The target is Thioesterase-3 from Thermoactinomycetaceae.

Target sequence: MRHEFHLTVRSTDVDMIGHVNHAKYLEYMEWARFEWLKKLGLSMDELTRRQLLPVVVHLRIDYRKELKLDEQVKIISEPIRSGTKSSVVGQKAFNSRGDLACEAEITWVLIDAKRRKAVELPSEVKSLLQSV

Starting minibinder sequence: SVFKSERDFLKTIFDLYKKNGGFSKDIEKAVDEFSKQTGMSFDFILNFLKTFFLQSSPEGPGALEIFKDLAEILKEVYKDLNN

This is the structural model for those sequences.
Amino acid sequence: MRHEFHLTVRSTDVDMIGHVNHAKYLEYMEWARFEWLKKLGLSMDELTRRQLLPVVVHLRIDYRKELKLDEQVKIISEPIRSGTKSSVVGQKAFNSRGDLACEAEITWVLIDAKRRKAVELPSEVKSLLQSV
Amino acid sequence: SVFKSERDFLKTIFDLYKKNGGFSKDIEKAVDEFSKQTGMSFDFILNFLKTFFLQSSPEGPGALEIFKDLAEILKEVYKDLNN
């Protein structure tokens, strides 16, 4: 159940030296996760309709190589593990030469917006882990 | 115990973060104490806090309420992933 996401680094993403800000790497990875959820039928509109909010609660990230303006970036997302209410996903960002630029492990939950409590992961999310 | 609950701990952290304009030795000390009190790892707790403040502005509307709502999640996620 791995997911592949592609983007091109834009001028607004880089500092004066031409390197991508580390906070922007997290934004890229977030875009990849949202597209992945959308393919599972859990678009932001669908989550809103269910009154569910996706929230990242734990992050580990290693920055290995810089990303530069106009670089084609590939983000691979894959399920690592889950509990009843939490999901851990691994994400790797590769530069245009295929080098690993960044890798992360993200733990996230769905919050019931009305009750403000974590809920059991829906079947769409659980199905990701069954293919491992 | 120094902290009465996870919510009490998280409120203390939120107040220290706002007072000091970021992470500080006072926060690390509080995390260490909560780690000892709960048996949760120092690194897990600290990374949980850093993850929240990376995603949210402490100046935003409802930030404290959202942070306090995560209190129940902290313990559940730790147990969920370590059992």

All structures and binding effects described here were computed, not measured.

## Candidate 1: F48I

F48I replaced an aromatic ring in the binder's helix 3 with a smaller, branched side chain. The starting design, the first parent, could not be placed reliably on the target, so F48's contacts were unknown. This variant was expected to bind more weakly than the parent. Its placement was also uncertain, leaving no contacts to explain why.

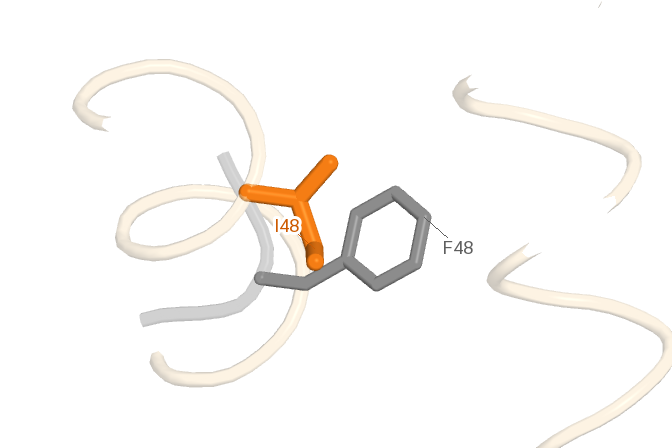
F48I, with the old binder laid onto the new pose and no target residue near enough to draw; close-ups show old side chains gray, new ones orange and target residues blue. Only one of the repeated predictions is pictured each time, with dashes for its possible hydrogen bonds; some don't hold up in repeat predictions, and the text doesn't count them.

## Candidate 2: L81I

L81I moved a side-chain branch in the binder's helix 4, where contacts were likewise unknown. The binder carrying it underperformed the parent in predicted binding. No reliable pose emerged, though isoleucine's lower helix preference may have mattered.

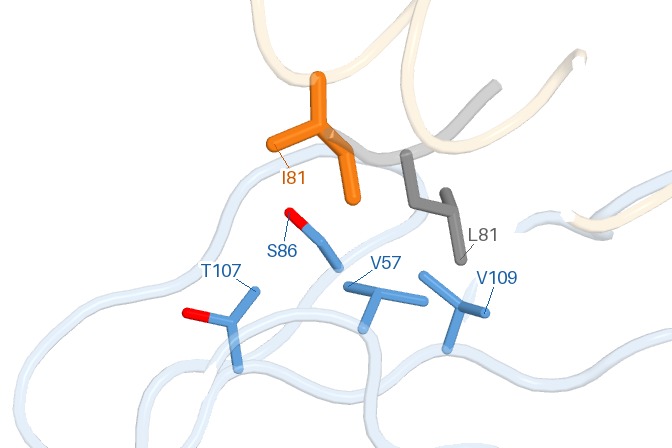
L81I near target V57, S86, T107 and V109, with the old binder laid onto the new pose.

## Candidate 3: F44W

F44W enlarged an aromatic residue with no known partners in the binder's helix 3. By prediction, it left the binder holding the target more tightly, and this became the parent. W44 lay against target H58 and made a backbone hydrogen bond with it. The broader ring plausibly helped seat the helix on that strand.

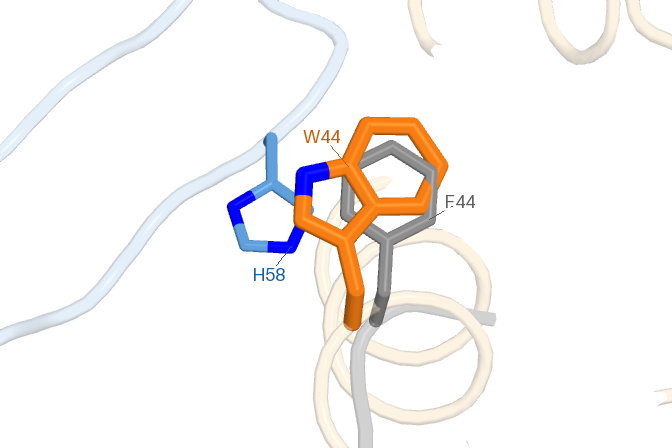
F44W beside target H58.

## Candidate 4: E76F

E76F removed a charge from the binder's helix 4, where E76 formed a salt bridge with target K85. The model said this weakened the interface. The pose became uncertain, perhaps because phenylalanine could not replace the charge pairing.

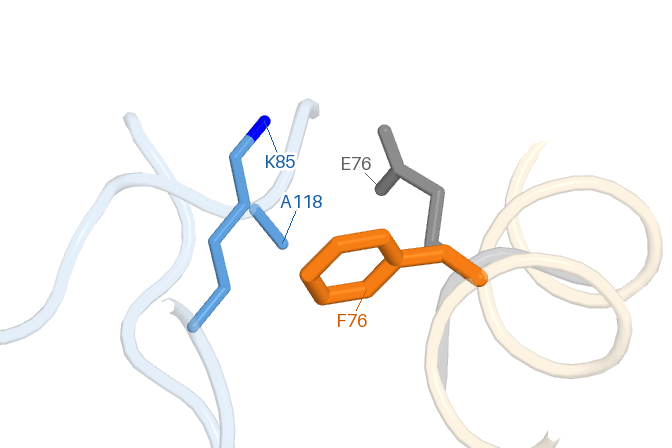
E76F with target K85 and A118.

## Candidate 5: L74A

L74A shortened a residue in the binder's helix 4 that had no consistent target contact. Binding was expected to be far weaker than the parent's. The variant had no dependable pose. Lost contacts did not explain this, but leucine may have supported this parent's fold.

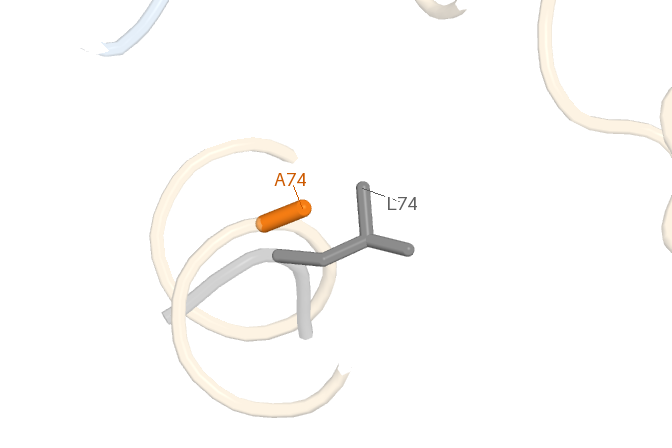
L74A, with no target residue close enough to draw.

## Candidate 6: W44S

W44S exchanged the binder's ring resting on target H58 for a small polar group. This candidate fell far short of the parent in modelled binding. It could no longer be placed reliably, suggesting that the site needed tryptophan's broad surface.

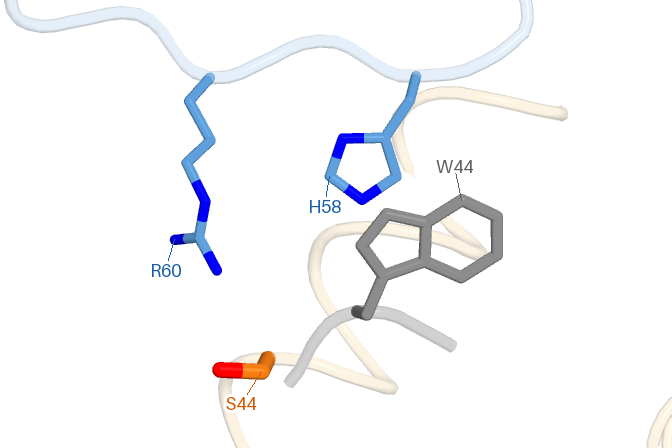
W44S laid onto the earlier pose, near target H58 and R60.

## Candidate 7: L10A and S56Y

L10A trimmed a side chain in the binder's helix 1, while S56Y added a ring to a loop. Neither old residue touched the target steadily. Together they were predicted to tighten binding greatly, and both passed into the parent.

A10 made no lasting contact, Y56 grazed target V55, and binder L70 now settled against V55 too. Better cover of this hydrophobic spot may have helped, but neither change could be credited alone.

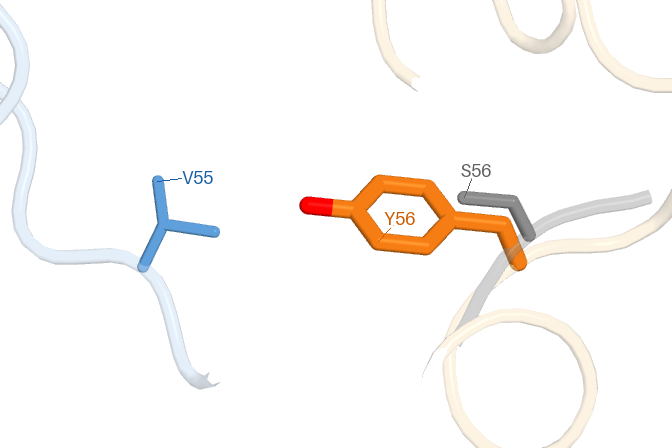
S56Y beside target V55.

## Candidate 8: Q55E

Q55E put a charge in the binder's helix 3, where Q55 touched target V56 and hydrogen-bonded to its backbone. The model indicated a weaker interface. E55 sat near target E30, so repulsion was a likely cause, along with loss of the amide's hydrogen-bond donor. Binder I73 gained contact with target I111, while binder N47 lost its hydrogen bond to target H58.

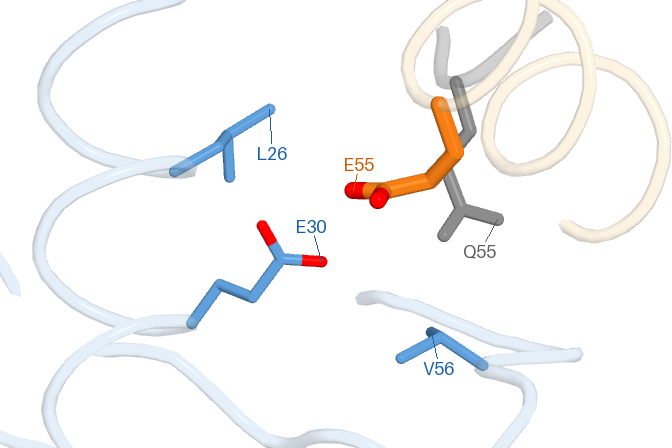
Q55E with target L26, E30 and V56.

## Candidate 9: I73V

I73V took one carbon from a residue in the binder's helix 4 that leaned on target A118. Weaker binding than the parent's was expected. V73 met target I111 instead, and binder L81 lost contact with target S82, suggesting that the smaller side chain let the helix shift.

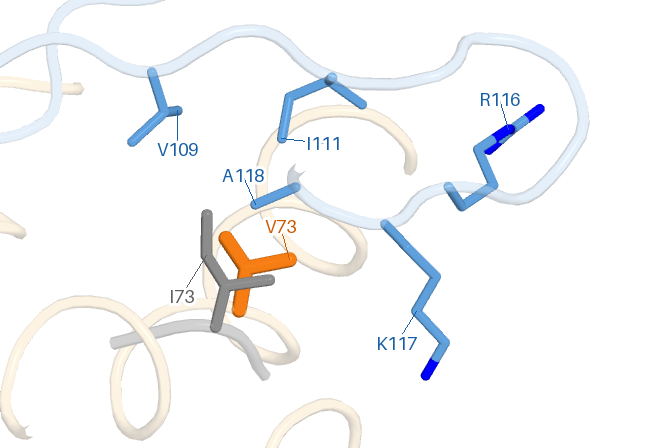
I73V among target V109, I111, R116, K117 and A118.

## Candidate 10: L74A

L74A was tried again, now alongside A10 and Y56, with binder L74 still lacking a steady target partner. This binder outperformed the parent in predicted binding and replaced it.

A74 only brushed target V57. Binder W44 gained a hydrogen bond to target H58 as binder N47 lost one, and binder I73 moved from target A118 to I111. Alanine may have let the helices resettle in a way the earlier parent could not support: the same change can act oppositely in different backgrounds.

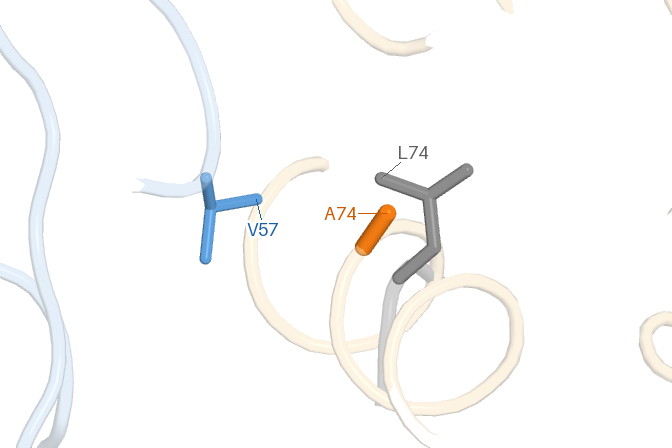
L74A beside target V57.

## Candidate 11: F48H and D80R

F48H and D80R altered the binder's helices 3 and 4. F48 had rested on target V57. D80 had touched target G83 and T84, hydrogen-bonding to the backbone of T84, K85 and S86 and to the S86 side chain. The pair was predicted to loosen binding greatly.

H48 hydrogen-bonded to the backbone of target V57, and R80 brought positive charge near target K85. Binder I73 gained contacts with target V109 and K117, and binder V77 with target V57, while binder L81 left target S86. Repulsion and lost loop bonds probably hurt, though the two changes were not separated.

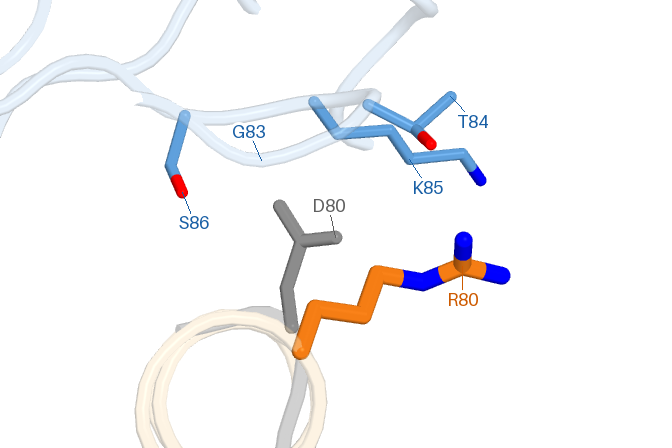
D80R with target G83, T84, K85 and S86.

## Candidate 12: D69N

D69N neutralized a residue in the binder's helix 4 that lay against target R116 in a salt bridge. The model left the interface about as strong, and the parent was kept. N69 still touched R116 and hydrogen-bonded to its backbone, possibly offsetting the lost charge pair.

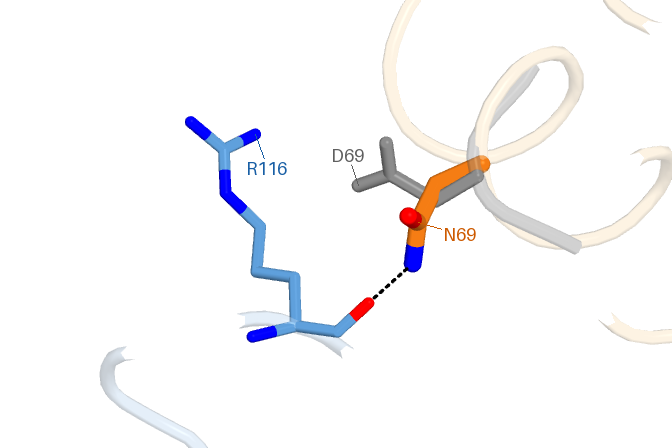
D69N beside target R116.

## Candidate 13: D80L

D80L made the binder's hydrogen-bonding partner for target T84, K85 and S86 hydrophobic. Expected binding was far weaker than the parent's. No trustworthy pose remained. A carboxylate can accept hydrogen bonds from a loop's backbone NH groups and leucine cannot, so an anchor was probably lost.

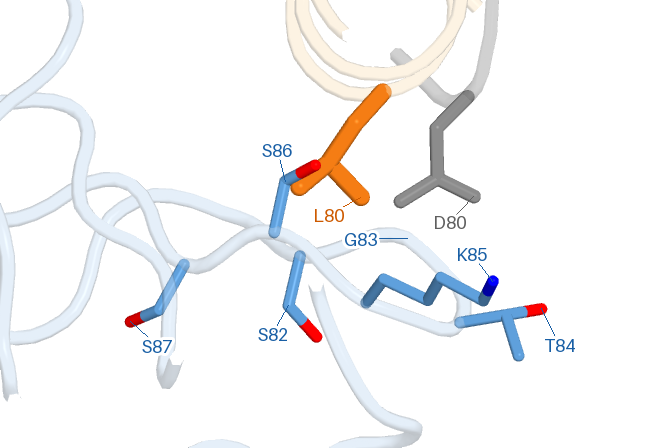
D80L laid onto the earlier pose, beside target S82 through S87.

## Candidate 14: G60E

G60E added an acidic side chain at a binder loop position without regular target contact. The candidate roughly matched the parent in computed binding and was not carried forward. E60 found no steady partner either, which likely explained the tolerance.

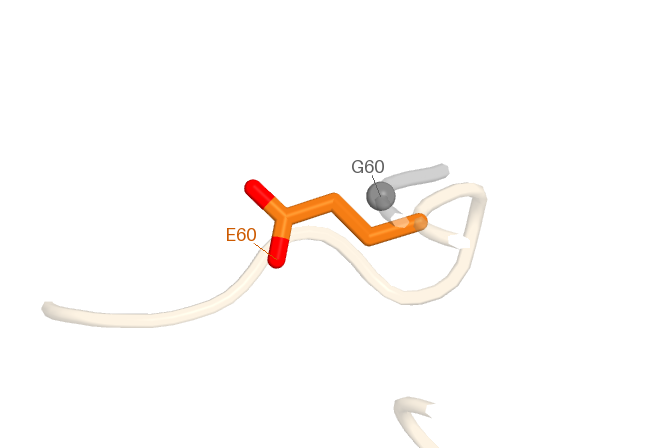
G60E, with no target residue within drawing range.

## Candidate 15: D15E

D15E lengthened an acidic residue in the binder's helix 1 that made no persistent target contact. It left predicted binding about as tight, and the parent stayed. E15 kept the charge and gained no partner, so the interface presumably felt little difference.

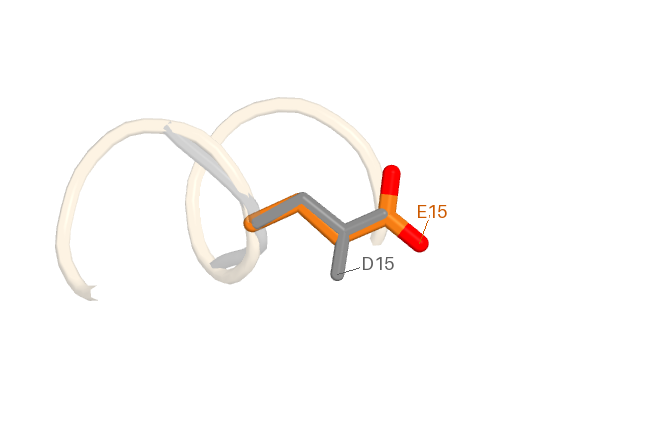
D15E, with no target residue near enough to show.

## Candidate 16: T51F and D80E

T51F and D80E enlarged two binder residues. T51, in helix 3, had nestled against target V56 through L59 and hydrogen-bonded to the L59 backbone, while D80 held the target's G83 to S86 loop. The model said the pair weakened the interface.

E80 kept the loop bonds and also pressed against target K85. F51 touched only target V56 and L59, without the hydrogen bond. Binder Q55 lost its bond to target V56 and binder L70 its contact with target V55, although binder I73 reached target V109. The losses suggested that the ring crowded the strand, but neither change was tested alone.

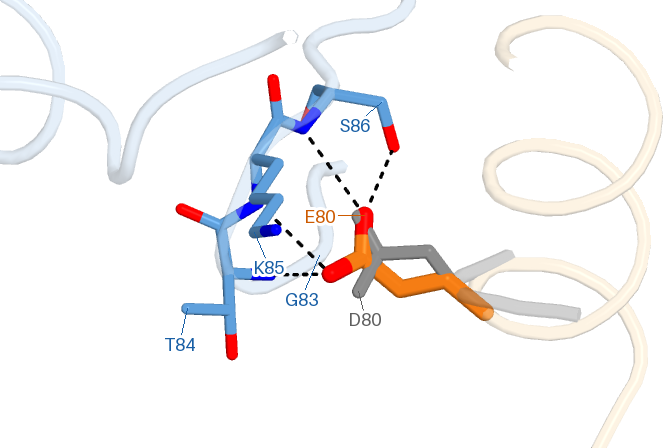
D80E with target G83, T84, K85 and S86.

## The design and its interface

Candidate 10 was the best overall, carrying L10A, F44W, S56Y and L74A. It was predicted to bind far better than the start, with a confidently modelled interface.

Final sequence: SVFKSERDFAKTIFDLYKKNGGFSKDIEKAVDEFSKQTGMSFDWILNFLKTFFLQYSPEGPGALEIFKDLAEIAKEVYKDLNN

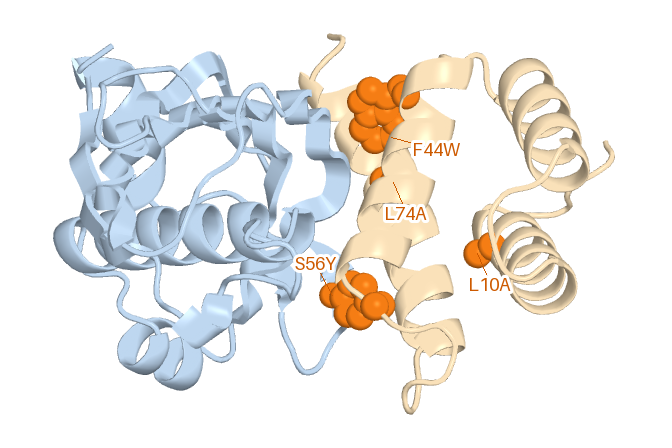
The final complex, with the target pale blue, the binder pale orange and side chains that differ from the start as orange spheres.

Along the target's V55 to L59 strand, the predictions favor hydrophobic packing mixed with hydrogen bonds. On the binder, that means tryptophan at 44, joining N47 against target H58, and phenylalanine at 48 over target V57. A compact threonine at 51 and a neutral amide at 55 reach the strand's backbone.

In the binder's helix 4, they favor a carboxylate at 80 for the target's G83 to S86 loop, and another at 76 for target K85. Hydrophobic L70, I73 and L81 cover target V55, I111 and the S82, S86 and V88 patch, respectively. Binder position 69 accepts an acid or an amide against target R116, while alanine at 74 was favored only with A10 and Y56 present.

The predictions argue against shrinking binder W44 or I73, making E76 or D80 hydrophobic, or placing like charges near target E30 or K85. Less certainly, they also disfavor a bulky ring at binder position 51.